# Designing a minibinder for a Bifidobacterium antidote protein

How do you grip a helical surface where small alanines and larger greasy side chains lie among polar and charged ones? That is the problem posed by this site on the addiction module antidote protein from Bifidobacterium. All structures and outcomes here are computed predictions rather than measurements, and real binding may differ.

The target sequence is: MQSKQIQEAATVAYIEDQFKSEDPMLIQSAAGNLARLYGMTTLSQLTGLARPSLYRSLCENGNPSFQTMCRILDAMGYTVSVRRKEQNPNE

The starting minibinder, 89 residues long, is: SALLAAAAAVPFSKMRKEGFSAKDIISFGKAVARRMDPETAKKIEEVLDKLEKGEESVDEAVEKLLEVNGEAVRNDPFASPAEVEALLQ

The binder meets the target mainly through its first two helices and the loop between them. Each design modifies the running best, initially this starting sequence. Target residues are always called out as such; all others belong to the binder.

1. What do P11L in helix 1 and F20L in the loop do? The modelled interface deteriorates. P11 rests on target T11, and F20 on target N33, R36 and L37, but the version with two leucines has no reliable placement. Leucine may cover that patch less well than a flat ring, though either change could be responsible.

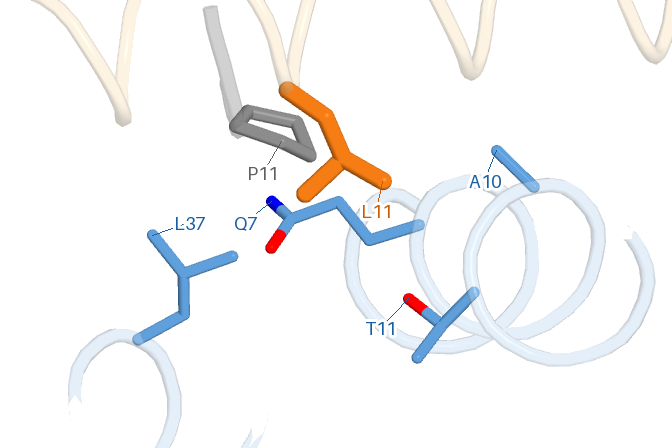
P11L is shown near target Q7, A10, T11 and L37, with the old side chain gray, the new one orange and target residues blue. In every panel, a dashed line is a polar contact in that particular model; some don't hold up in repeat predictions, and the text doesn't count them.

2. How about S27T and V32A in helix 2? The modelled interface deteriorates here too, so the starting design stays. S27 only grazes target Y14 and Q18, and V32 grazes target A10. Such light contacts do not explain why the binder's position becomes uncertain.

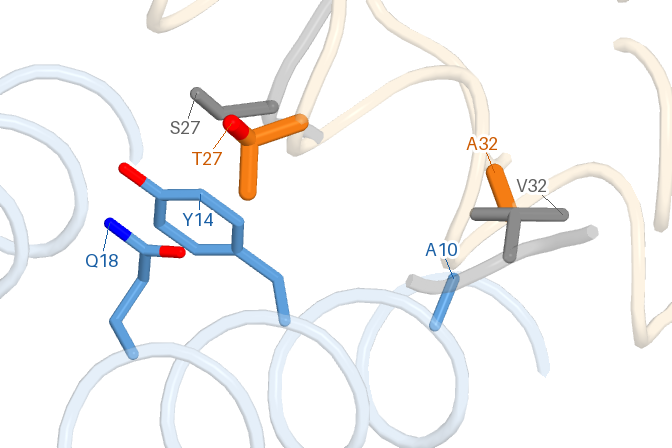
S27T and V32A appear with target A10, Y14 and Q18.

3. What happens with V10M and P11N in helix 1? The modelled interface improves greatly, and this becomes the running best. V10 has no steady contact, whereas the longer methionine reaches target S3. N11 trades proline's packing on target T11 for a hydrogen bond to the backbone of target Q7. Nearby, A7 gains target A10 while L4 loses target A9. Extra reach and a hydrogen bond donor, which proline lacks, may both contribute.

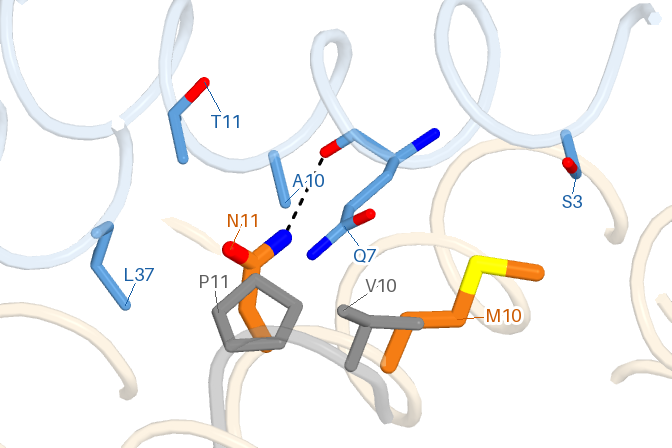
P11N and V10M are drawn with target S3, Q7, A10, T11 and L37.

4. What comes of F28W and R34E in helix 2, plus Q89E at the tail? The modelled interface deteriorates sharply, leaving no dependable pose. F28 lies against target A10, T11 and Y14, R34 forms a salt bridge with target D17, and Q89 has no lasting contact. Reversing the charge at 34 plausibly turns attraction into repulsion, and tryptophan may fit awkwardly.

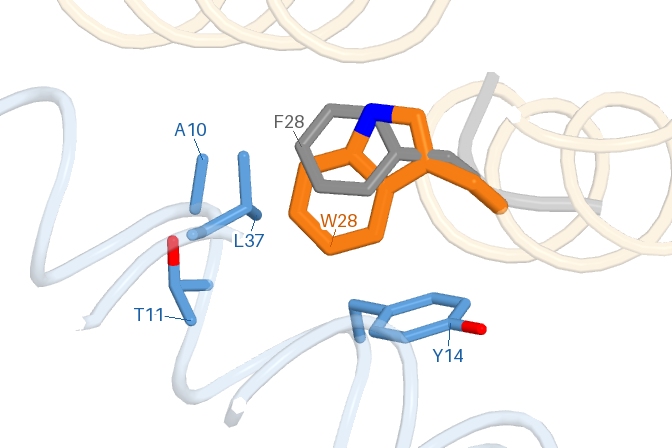
F28W is shown with target A10, T11, Y14 and L37.

5. How do L4Y, S27N and Q89F fare? The modelled interface deteriorates badly. In the running best, L4 of helix 1 touches target A10, S27 brushes target Y14 and Q18, and Q89 has no regular partner. The variant cannot be placed with confidence, perhaps because tyrosine is too bulky at position 4.

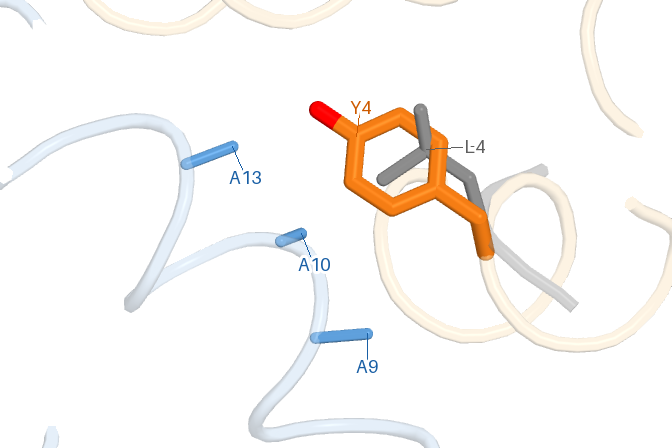
L4Y is overlaid on the earlier pose beside target A9, A10 and A13.

6. What about A6R in helix 1 with V32F in helix 2? Again the modelled interface deteriorates steeply. A6 skims target I6 and V32 skims target A10, and enlarging both leaves the pose unresolved. A light contact need not mean there is room to fill.

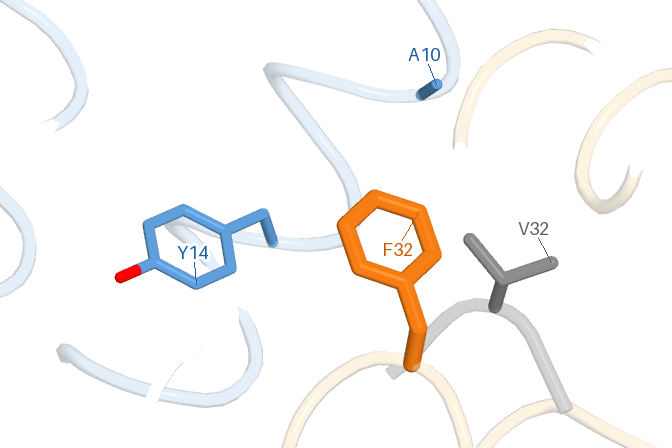
V32F appears beside target A10 and Y14.

7. Where do M10T, M15W and F28V lead? To a large deterioration of the modelled interface, with no trustworthy placement. All three alter packing residues: M10 meets target S3, M15 in the same helix meets target L37, and F28 covers target A10, T11 and Y14. Threonine and valine are shorter and less suited to helices, which may cost both reach and stability.

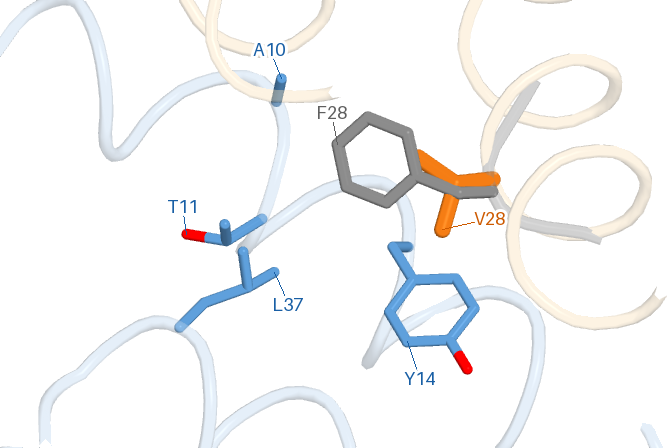
F28V is laid onto the earlier pose with target A10, T11, Y14 and L37.

8. What if F20D is paired with F28L? The modelled interface deteriorates severely, and the binder's location is unclear. Aspartate puts a charge where a ring lies against target N33, R36 and L37, while leucine removes the aromatic face beside target Y14. Lost nonpolar coverage is a likely cause.

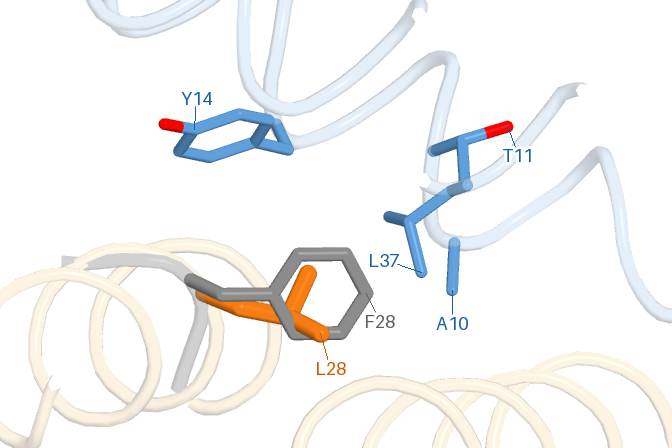
F28L is superimposed on the earlier pose near target A10, T11, Y14 and L37.

9. What follows from A7G in helix 1 and A82E in helix 5? The modelled interface improves, and both changes carry forward. A7 presses on target I6, Q7, A9 and A10, whereas glycine only brushes target I6, Q7 and A10. Position 82 has no steady contact before or after. The contacts offer no clear explanation, although removing a methyl group might ease a tight fit.

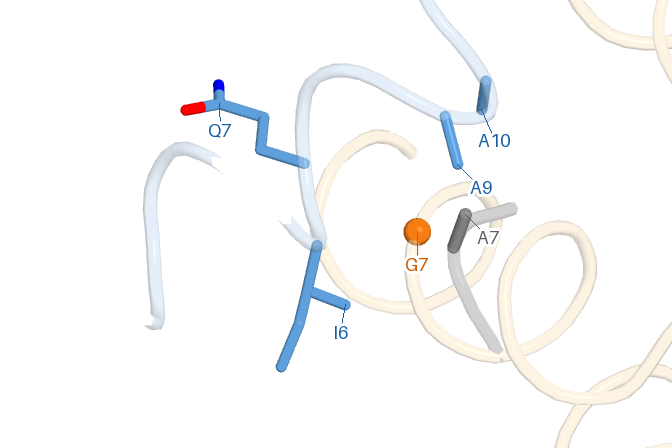
A7G is shown with target I6, Q7, A9 and A10.

10. How does the binder respond to G7L and F28Y? Its modelled interface deteriorates markedly, and no reliable pose emerges. Leucine adds bulk where glycine sits near target I6, Q7 and A10. Tyrosine adds a hydroxyl to the ring facing target A10, T11 and Y14. Crowding or a buried polar group could be to blame.

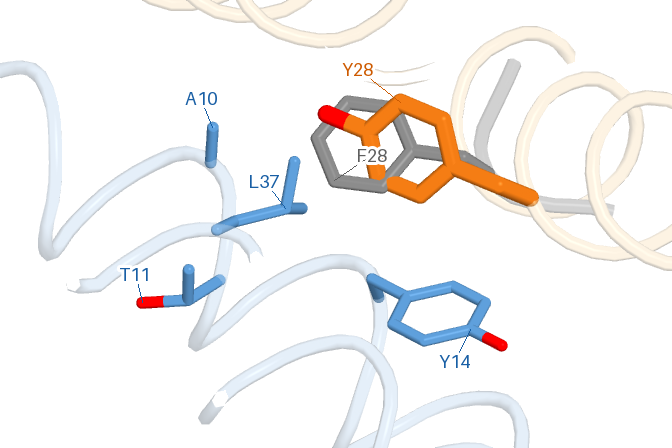
F28Y appears among target A10, T11, Y14 and L37.

11. What is the effect of D24G and S27E in helix 2? The modelled interface deteriorates heavily, with the placement in doubt. D24 packs against target N33 and hydrogen bonds to it. Glycine removes that side chain and may loosen the helix, while E27 brings a charge to a spot near target Y14 and Q18.

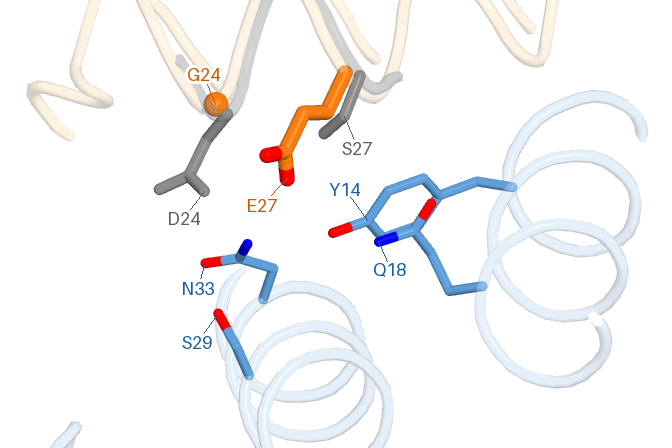
D24G and S27E are overlaid on the earlier pose with target Y14, Q18, S29 and N33.

12. And A31M in helix 2 with A86R in helix 5? The modelled interface deteriorates sharply. A31 nestles against target Y14 and D17, while A86 has no consistent contact. The variant finds no convincing pose, possibly because methionine overfills the space alanine occupies.

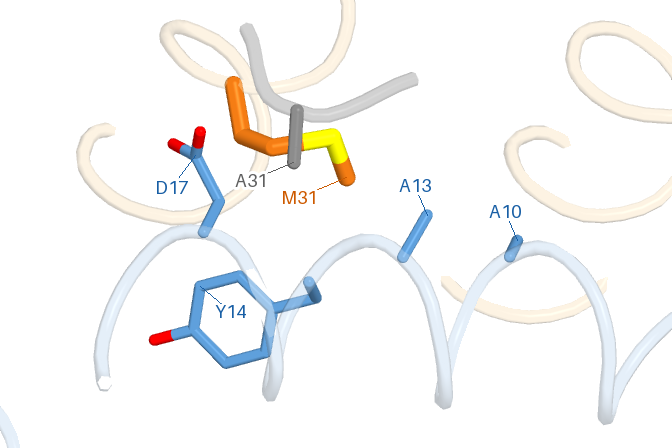
A31M is drawn with target A10, A13, Y14 and D17.

13. What do G19A in the loop and F28W bring? The modelled interface deteriorates, and the running best stands. Position 19 grazes target R36 either way. W28 keeps target T11 and Y14 but swaps target A10 for target L37. Elsewhere, N11 gains a hydrogen bond to target T11, R34 packs against target D17, and E83 replaces L87 on target I6. Added contacts evidently do not guarantee a better fit.

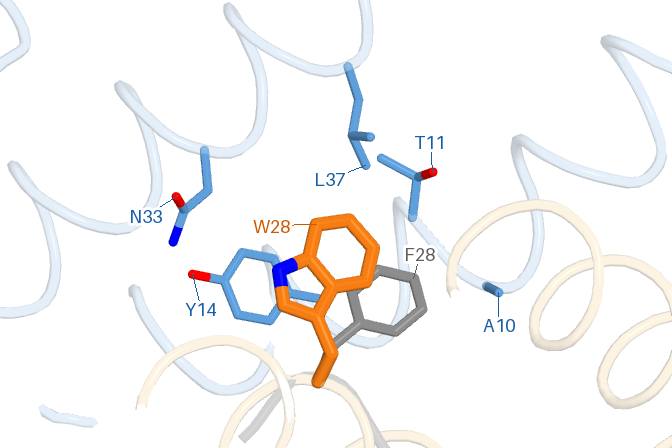
F28W is shown among target A10, T11, Y14, N33 and L37.

14. How do E18N in helix 1, R35D in helix 2 and E83M in helix 5 play out? The modelled interface improves, and all three join the running best. N18 keeps the backbone hydrogen bond to target R36, and M83 lightly touches target I6. R35 packs against and hydrogen bonds to target A13 and forms salt bridges with target E16 and D17, whereas D35 merely grazes target A13. However, a positive charge near target K20 disappears, S27 gains a hydrogen bond to target Q18, V32 settles on target A10, and A86 replaces L87 on target I6. These shifts may outweigh the losses.

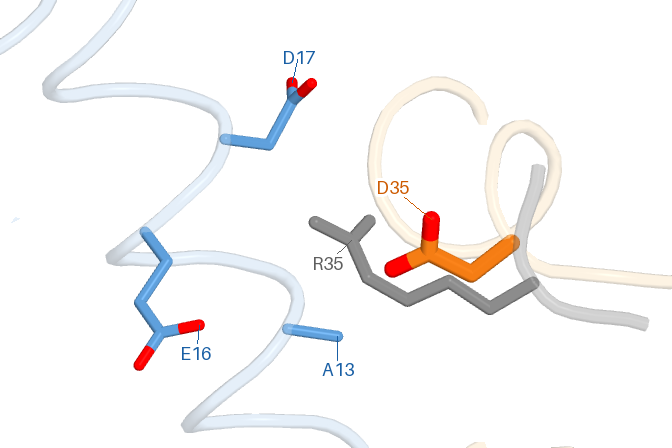
R35D appears with target A13, E16 and D17.

15. What results from L3F, A31R and E82D? The modelled interface deteriorates greatly, and the pose becomes uncertain. In the running best, L3 of helix 1 contacts target M1, I6 and A9, A31 meets target Y14 and D17, and E82 now reaches target M1. Arginine could in principle pair with target D17 but, like methionine, may be too large at 31.

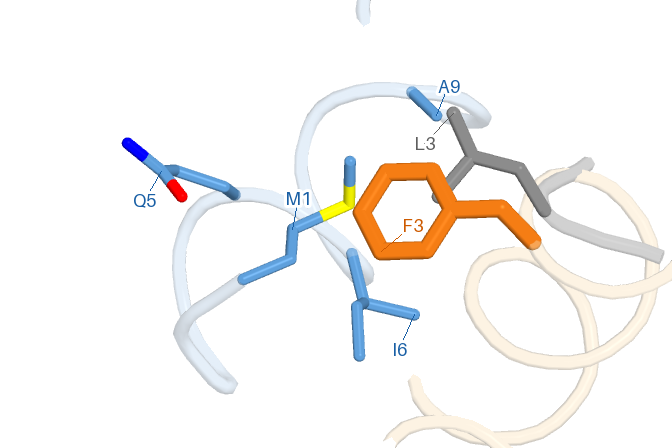
L3F is laid onto the earlier pose beside target M1, Q5, I6 and A9.

16. What about A6M together with F20L? The modelled interface deteriorates drastically, and the binder adopts a different pose. A6 brushes target I6 and F20 lies on target N33, R36 and L37, but neither replacement holds a steady contact. This fits the idea that the ring helps anchor the loop.

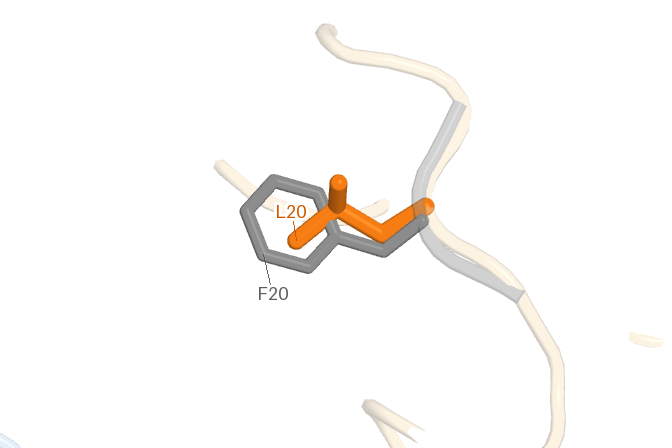
F20L is shown with the old binder laid onto the variant's pose and no target residue near enough to draw.

17. What happens with G7H, E82D and A86Q? The modelled interface deteriorates severely, with no credible placement. G7 lies near target I6, Q7 and A10, E82 touches target M1, and A86 touches target I6. Histidine and glutamine may crowd the target helix, while the shorter aspartate may fall short of its partner.

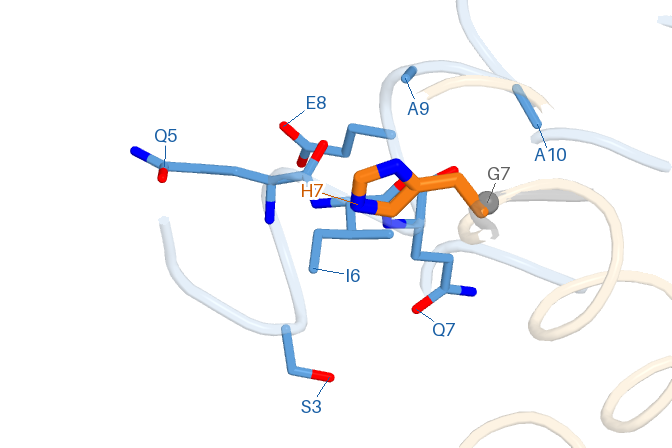
G7H is overlaid on the earlier pose with target S3, Q5, I6, Q7, E8, A9 and A10.

Design 14 is the best overall, carrying A7G, V10M, P11N, E18N, R35D, A82E and E83M. Its interface is confidently predicted and greatly improved over the start.

Its sequence is: SALLAAGAAMNFSKMRKNGFSAKDIISFGKAVARDMDPETAKKIEEVLDKLEKGEESVDEAVEKLLEVNGEAVRNDPFASPEMVEALLQ

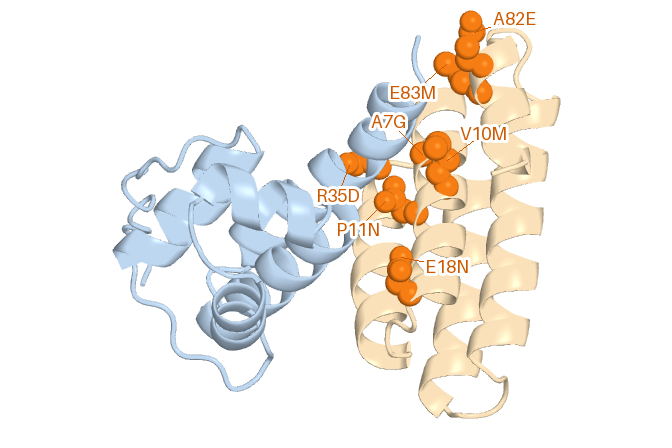
The final complex has the target in pale blue and the binder in pale orange, with side chains that differ from the start as orange spheres.

So what does this target want? Every design combines changes, so preferences at single positions remain inferences. The predictions favor phenylalanine at 20, against target N33, R36 and L37, and at 28, against target A10, T11 and Y14. They favor nonpolar side chains at 3, 4 and 10 along the start of the target chain, M15 on target L37, and small residues at 7, 31 and 86.

Around this packing, the favored design has polar partners: N11 for target Q7, K14 for the backbone of target L37, K23 for target E60, D24 for target N33 and R36, S27 for target Q18, and R34 for target D17. The salt bridges at 35 appear dispensable. The predictions argue against replacing either phenylalanine, adding bulk at 6, 7, 31 or 86, removing the side chain at 24, or reversing the charge at 34.